How do you grip a protein surface lined with carboxylates? This site on a DNA primase from the Rhizobium/Agrobacterium group spreads glutamates and an aspartate across helices and a loop, with hydrophobic side chains among them. A binder has to accommodate both kinds of chemistry at close range.

The target sequence: MITAINGIPDQFLRPEQDWLNELDMTAFEGRQFNAVYEALSLAITGLSGVMNQPRSKTDRGLKPAGEYLSTMLEFMHSERTRLIETLNHRKPKDDDEAHNRMCLLVQYEAECEDMKVEELAAFVLSLQGNGEAID

The starting binder, a nanobody: EVQLVESGGGLVQAGGSLRLSCAASGRTRSLYAMGWFRQAPGKERTFVARIRWISGITYYADSVKGRFTISRDNAKNTVYLQMNSLKPEDTAIYYCAANIRASPEDEYQYWGQGTQVTVSS

Structure prediction before any mutation:
């Protein structure tokens, strides 16, 4: 049975959200994760910068264009997190992949200002434990 | 967007324990961190604990360190707050919150409705 609104099948009601979860990041290899991470990080920085300008917001909130950019920013954050989640669950095939995985996961976690060194160190050591993560 | 539903609040005697749960639904793959905040009557909402979603790294307010433990179950998209050695000053509405952006890391975009915790002397 097809659920529809105004004759439009349900699978087309949010087309931009439907296909995003179908993009397969598990096909990425090695430095491809880094390239996508860097691109998304640049987009996040750029969108954040423009959103803070008067043409995007007032003292009381976002203008319509600022609301659009905020949605794009949320999407870019979502995709960067999905990339890291994909990498987190990948078992590296060799030392080069293991090193690359460790560096990128650490970079993602160390982005905040109040990171505790001992907790970050424990996280790094857990990556050497080859995915024997504490659930 | 992310929806958060808290549970596990209630009335407990001082020295007792409670476990709060917060189930996340919606676009939960965008989670950077989840946390707990609390608001006593007539007071500002204050931070209690947070956990980084992917790494499991935790941070606690000094007032609860050693007594409260935050944890997560990524398979269930659920975060927990185990509250031990409860004191009357822990009485508050406890809110679950989700942060989908790493910066600023103390900015939370999604909030639950809150669950009441009352600690009687």
């Amino acid at each position: 049975m097809i659920t529809a609104i105004n004759g439009i099948p349900d699978q087309f009601l949010r087309p931009e959200q439907d296909w995003l979860n179908e993009l397969d990041m598990t096909a990425f290899e090695g430095r491809q994760f880094n390239a996508v991470y860097e691109a998304l990080s640049l987009a996040i920085t750029g969108l954040s910068g423009v959103m803070n300008q008067p043409r995007s917001k007032t003292d009381r909130g976002l203008k319509p264009a600022g609301e659009y950019l905020s949605t794009m920013l949320e999407f870019m954050h979502s995709e960067r997190t999905r990339l890291i989640e994909t990498l987190n669950h990948r078992k590296p095939k060799d030392d080069d992949e293991a090193h690359n995985r460790m560096c990128l996961l650490v970079q993602y976690e160390a982005e905040c200002e109040d990171m505790k060194v001992e907790e970050l160190a424990a996280f790094v050591l857990s990556l050497q434990g080859n995915g024997e993560a504490i659930d | 967007e992310v929806q958060l539903v808290e549970s596990g609040g209630g009335l407990v005697q001082a020295g007792g324990s409670l476990r709060l749960s917060c189930a996340a639904s919606g676009r939960t793959r965008s989670l950077y961190a989840m946390g707990w905040f609390r608001q006593a009557p007539g007071k500002e909402r204050t931070f209690v604990a947070r956990i980084r979603w992917i790494s499991g790294i935790t941070y606690y307010a000094d007032s609860v360190k050693g007594r409260f433990t935050i944890s997560r179950d990524n398979a269930k998209n659920t975060v927990y707050l185990q509250m031990n050695s409860l004191k009357p000053e822990d009485t508050a509405i406890y809110y679950c919150a989700a942060n989908i952006r790493a910066s600023p890391e103390d900015e939370y975009q999604y909030w639950g409705q809150g669950t009441q915790v009352t600690v009687s002397s």

Numbering runs sequentially along each chain, with no antibody scheme. All structures here, and all verdicts on binding, come from computation rather than measurement. Each mutant is compared with the parent sequence, meaning the best design so far.

## Positions 55 and 59

The first mutant has asparagine in place of Ser55 and isoleucine in place of Tyr59, both in CDR2. The serine hydrogen-bonds to target Glu109 and touches Phe123; the tyrosine rests against target Lys116. The predicted effect is negative. No reliable pose emerges, and either substitution could be responsible.

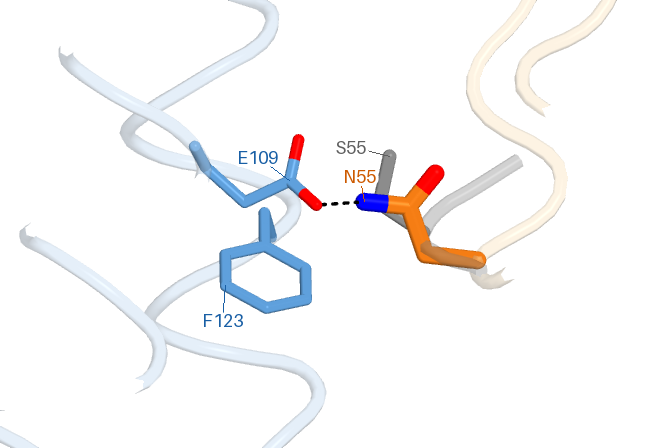
Asparagine in place of Ser55 near target Glu109 and Phe123, with old side chains gray, new ones orange and target residues blue. In every panel, a dashed line is a polar contact in that particular model; the text counts only contacts that most of the models share.

## Positions 52 and 57

Next come isoleucine in place of Arg52, which forms a salt bridge with target Glu109, and tyrosine in place of Ile57, which lies against target Met115 and Glu119. This mutant scores below the parent. Its placement is uncertain, but losing a positive charge beside a glutamate is a plausible cost.

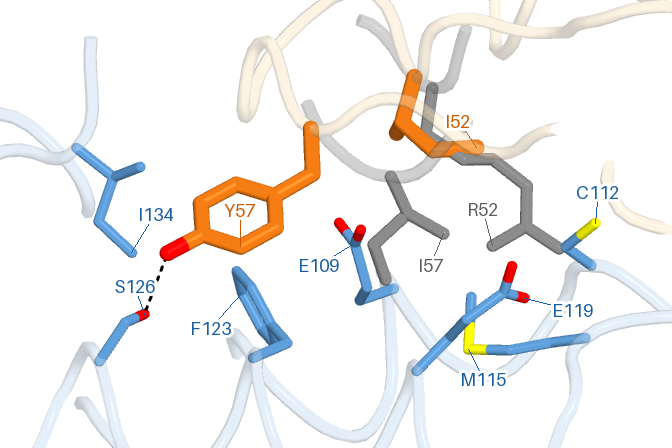
Isoleucine in place of Arg52 and tyrosine in place of Ile57, near target Glu109, Met115 and Glu119.

## Position 55 alone

Isoleucine in place of Ser55 removes the hydroxyl beside target Glu109. The result is a poorer predicted binder, with no dependable pose. This single change suggests that the serine's hydrogen bond, its small size or both matter.

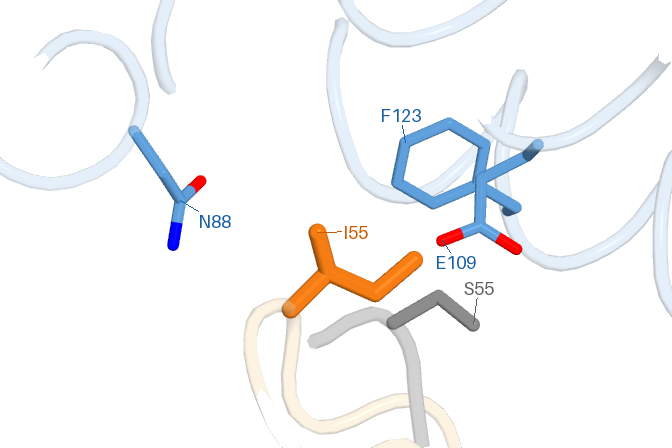
Isoleucine in place of Ser55, near target Asn88, Glu109 and Phe123.

## Positions 30 and 55

Threonine in place of Ser30, a CDR1 residue touching target Ser78, accompanies aspartate in place of Ser55, the partner of target Glu109. The pair scores below the parent. The model cannot place it confidently, though aspartate would be expected to repel that glutamate.

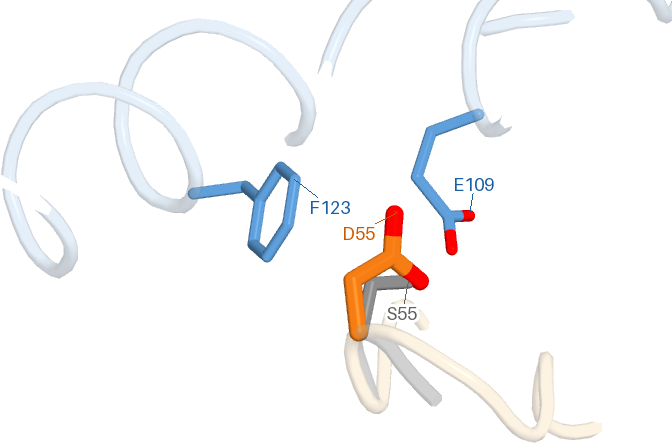
Aspartate in place of Ser55, overlaid on the parent's pose beside target Glu109 and Phe123.

## Positions 52 and 100

This mutant puts tryptophan in place of Arg52, which pairs with target Glu109, and tyrosine in place of Ile100, a CDR3 residue against target Glu74. The predicted effect is negative. Without a trustworthy pose, lost charge and added bulk both remain possible explanations.

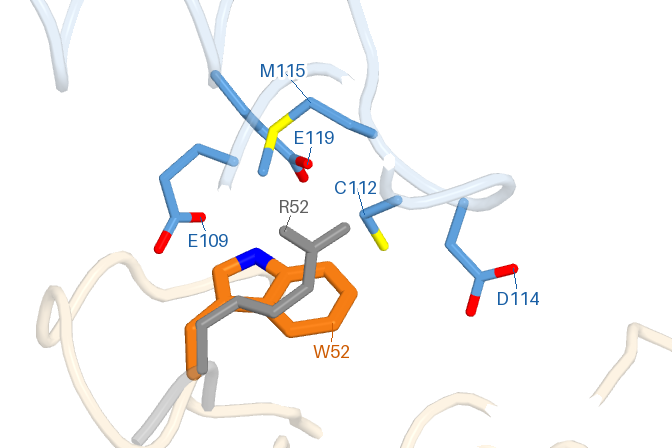
Tryptophan in place of Arg52, near target Glu109, Cys112 and Asp114.

## Positions 32 and 105

Here we have histidine in place of Tyr32, which leans on target Tyr108, and serine in place of Glu105, which sits near the like-charged target Asp114. The mutant scores above the parent, and both substitutions carry forward.

His32 keeps the Tyr108 contact and adds a hydrogen bond to it. Ser105 hydrogen-bonds to Asp114 and, through its backbone, to target Glu113. Relieving the repulsion probably helps, although the two changes cannot be credited separately.

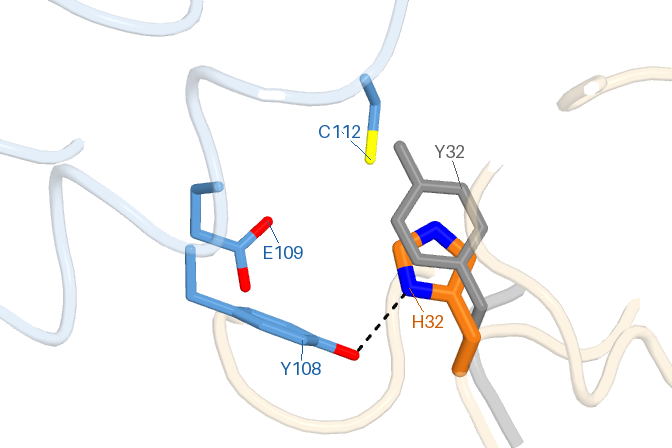
Histidine in place of Tyr32, near target Tyr108, Glu109 and Cys112.

## Position 105 alone

Valine in place of Ser105 changes the residue that hydrogen-bonds to target Glu113 and Asp114. The predicted effect is about neutral, and serine stays. Valine lies against both acids and target Cys112 without those bonds, suggesting that being uncharged matters more here than having a hydroxyl.

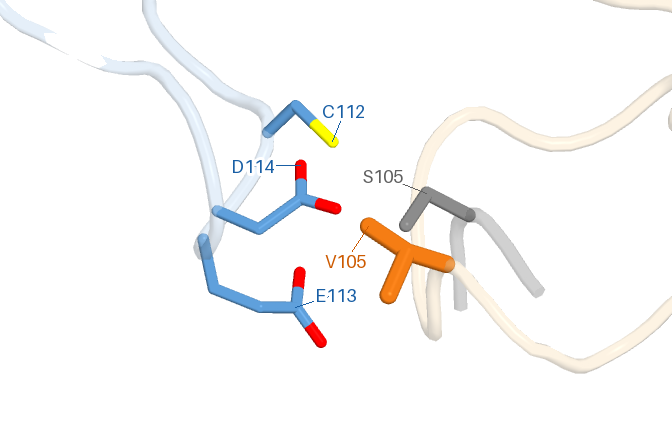
Valine in place of Ser105, beside target Cys112, Glu113 and Asp114.

## Positions 31 and 52

Isoleucine in place of Leu31, which only grazes target Thr81, comes with lysine in place of Arg52, which now bridges target Glu109 and Asp114. This is a poorer predicted binder.

Ile31 remains peripheral, while Lys52 keeps Glu109 but loses Asp114, and the pose shifts. Arginine's broad guanidinium group may span the acids better than lysine's amine can.

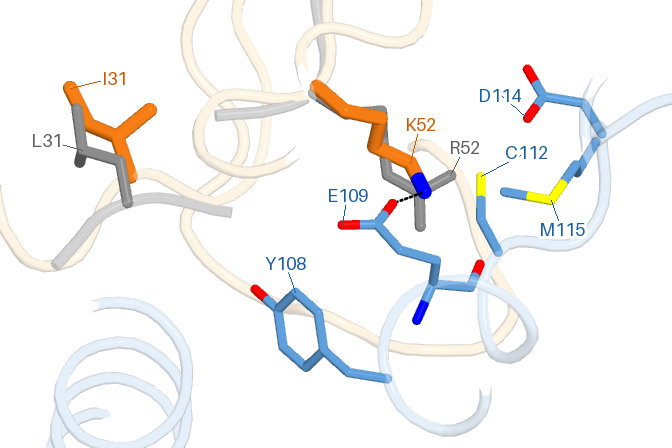
Lysine in place of Arg52 and isoleucine in place of Leu31, with target Tyr108, Glu109 and Asp114.

## Positions 32 and 52

Now try tryptophan in place of His32, the partner of target Tyr108, with asparagine in place of Arg52, the link to target Glu109 and Asp114. The mutant scores far below the parent and has no convincing pose. Short, neutral asparagine cannot form salt bridges, and tryptophan may crowd the tyrosine.

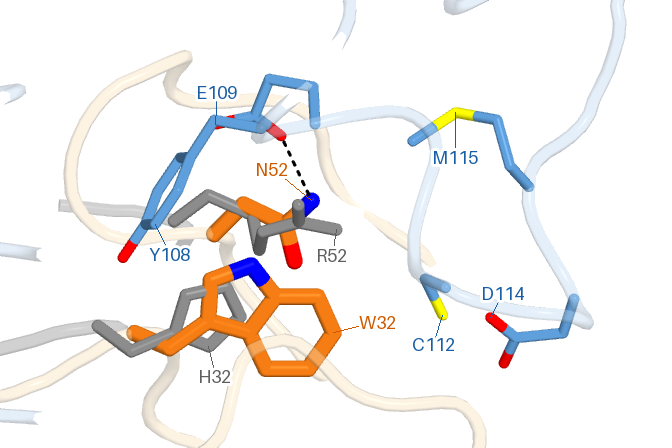
Tryptophan in place of His32 and asparagine in place of Arg52, near target Tyr108, Glu109 and Asp114.

## Positions 52 and 103

Tyrosine goes in place of both Arg52, between target Glu109 and Asp114, and Ser103, which hydrogen-bonds to target Glu113. The predicted effect is strongly negative. The binding geometry is unresolved, but bulky neutral rings may suit these acids poorly.

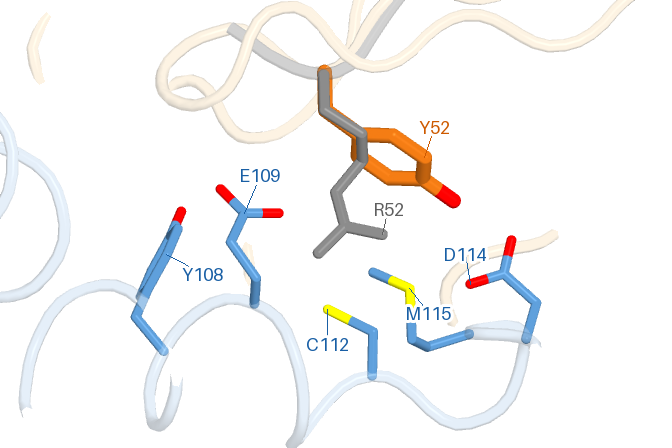
Tyrosine in place of Arg52, overlaid on the parent's pose near target Glu109 and Asp114.

## Positions 30 and 54

This mutant carries asparagine in place of both Ser30 and Ile54. The serine now contacts target Ser78, Thr81, Arg82 and Glu85; the isoleucine nestles among target Thr81, Ile84, Glu85, Asn88 and Tyr108. It is a far poorer predicted binder, with no reliable pose. An amide may be too polar for the isoleucine's partly hydrophobic niche, though position 30 could contribute.

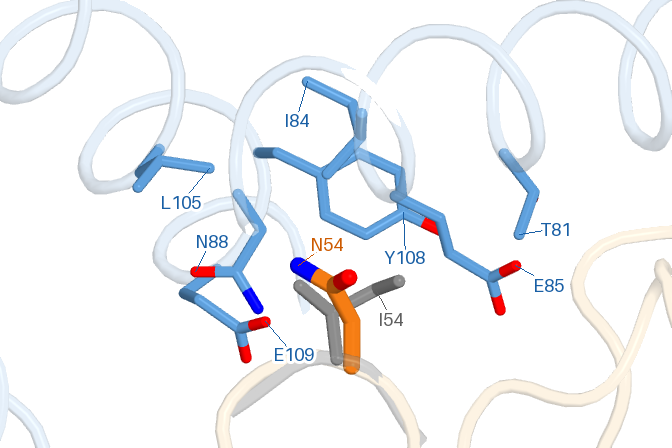
Asparagine in place of Ile54, among target Thr81, Ile84, Asn88 and Tyr108.

## Position 30 alone

Histidine in place of Ser30 brings a ring to the target helix running from Ser78 to Glu85. The predicted effect is positive, and this becomes the parent sequence. His30 keeps the serine's hydrogen bond to Glu85 and lies along Ser78, Thr81 and Arg82, probably covering more of the helix while remaining polar.

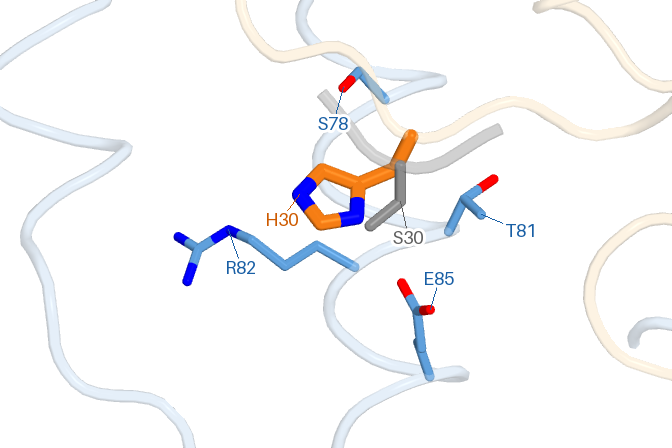
Histidine in place of Ser30, beside target Ser78, Thr81, Arg82 and Glu85.

## Positions 50 and 52

Proline in place of Arg50 joins lysine in place of Arg52. Both arginines form salt bridges with target Asp114, and Arg52 also holds Glu109. The mutant scores far below the parent. No credible pose is found; proline removes a charge and may also distort the binder's backbone.

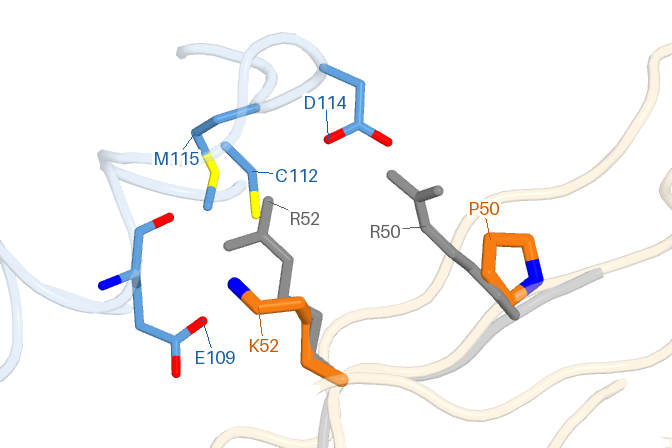
Proline in place of Arg50 and lysine in place of Arg52, overlaid on the parent's pose near target Glu109 and Asp114.

## Positions 31 and 57

Phenylalanine in place of Leu31, at the edge of target Thr81, is paired with valine in place of Ile57, which touches target Met115, Glu119 and Phe123. This is a better predicted binder, and both substitutions are kept.

Phe31 still hardly meets the target, and Val57 retains Met115 and Glu119. Nearby, binder Arg52 reaches Met115, and binder Ser55 gains a backbone hydrogen bond to target Glu109. The smaller valine may let CDR2 settle, but the contacts do not establish which substitution helps.

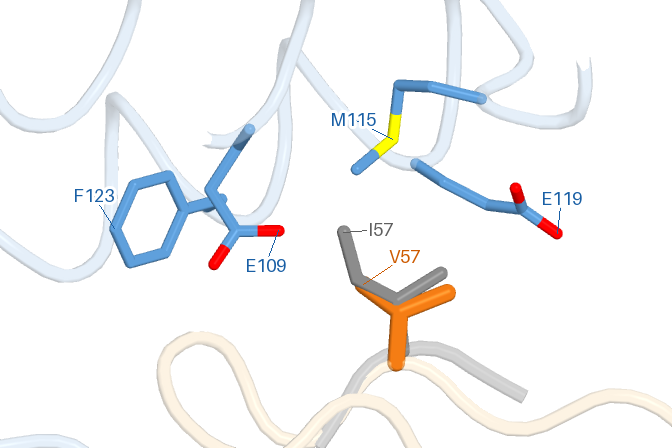
Valine in place of Ile57, near target Met115, Glu119 and Phe123.

## Positions 30 and 100

Threonine goes in place of both His30, which hydrogen-bonds to target Glu85, and Ile100, which rests on target Glu74 and Ser78. The predicted effect is negative. Thr30 loses the Glu85 bond, and Thr100 only brushes target Glu74 and His77, so both may fill their sites less well.

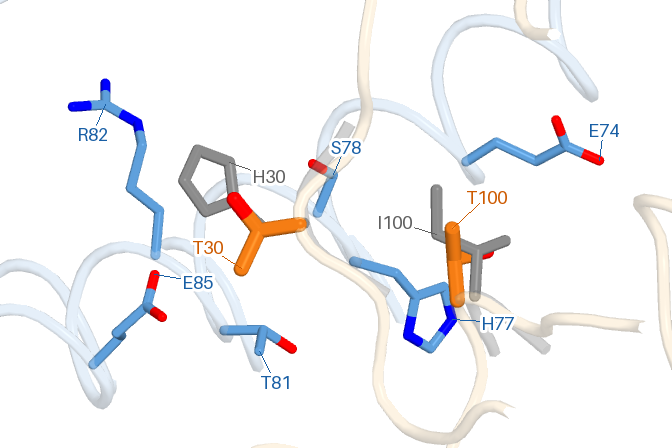
Threonine in place of His30 and Ile100, along target Glu74, Ser78 and Glu85.

## Positions 50 and 57

Lysine in place of Arg50, a partner of target Asp114, comes with asparagine in place of Val57, which sits on target Met115 and Glu119. The pair scores below the parent. Lys50 preserves the salt bridge, whereas Asn57 makes only glancing contact, so lost nonpolar packing is the likelier cause.

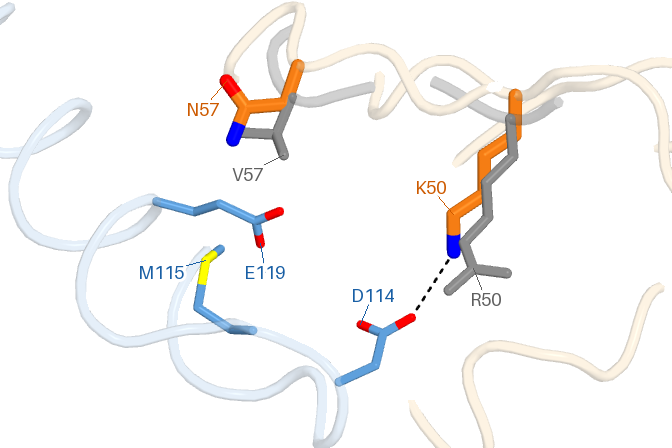
Lysine in place of Arg50 and asparagine in place of Val57, near target Asp114, Met115 and Glu119.

## Positions 55 and 101

This mutant has aspartate in place of Ser55, which hydrogen-bonds to target Glu109, and histidine in place of Arg101, which pairs with target Glu74 and contacts Ser70, Leu73 and His77. It is a far poorer predicted binder. Asp55 faces Glu109 with a like charge, and His101 keeps only His77. Added repulsion and a lost salt bridge probably both count.

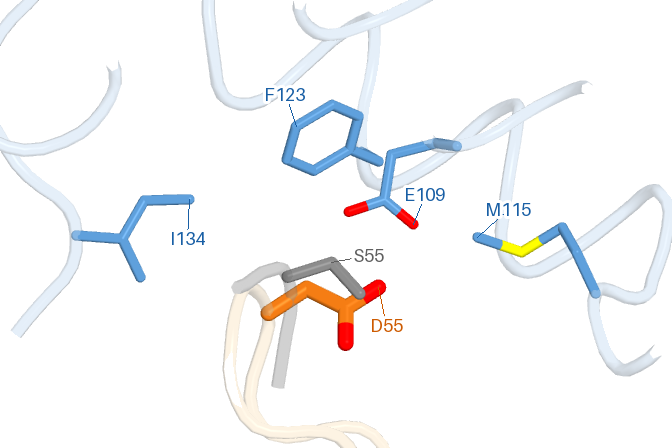
Aspartate in place of Ser55, near target Glu109, Met115 and Phe123.

## What the target asks for

The best design carries His30, Phe31, His32, Val57 and Ser105. It is a far better predicted binder than the start, with a moderately confident modelled interface.

Its sequence: EVQLVESGGGLVQAGGSLRLSCAASGRTRHFHAMGWFRQAPGKERTFVARIRWISGVTYYADSVKGRFTISRDNAKNTVYLQMNSLKPEDTAIYYCAANIRASPSDEYQYWGQGTQVTVSS

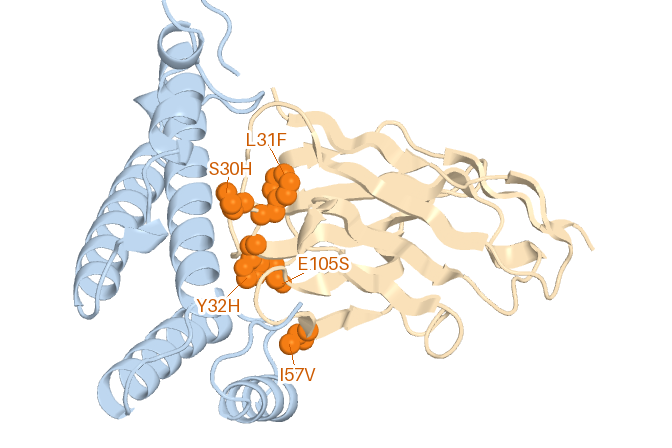
The final complex, with the target pale blue, the binder pale orange and side chains that differ from the start as orange spheres.

The predictions favor positive charge facing the acids: binder Arg52 between target Glu109 and Asp114, Arg50 at Asp114, and Arg101 at Glu74. Every mutant replacing Arg52 scores lower, even with lysine, although each also carries a second substitution.

Elsewhere on the binder, they favor histidine at 30 against the target's Ser78–Glu85 helix and at 32 against target Tyr108. Aliphatic side chains suit 54, 57 and 100, which face target Ile84, Met115 and Glu74 respectively. Position 55 prefers serine's small hydroxyl beside target Glu109, while 105 accepts either serine or valine.

They argue against carboxylates at 55 or 105, larger side chains at 55, trading away the arginines, and polar replacements at the aliphatic contacts.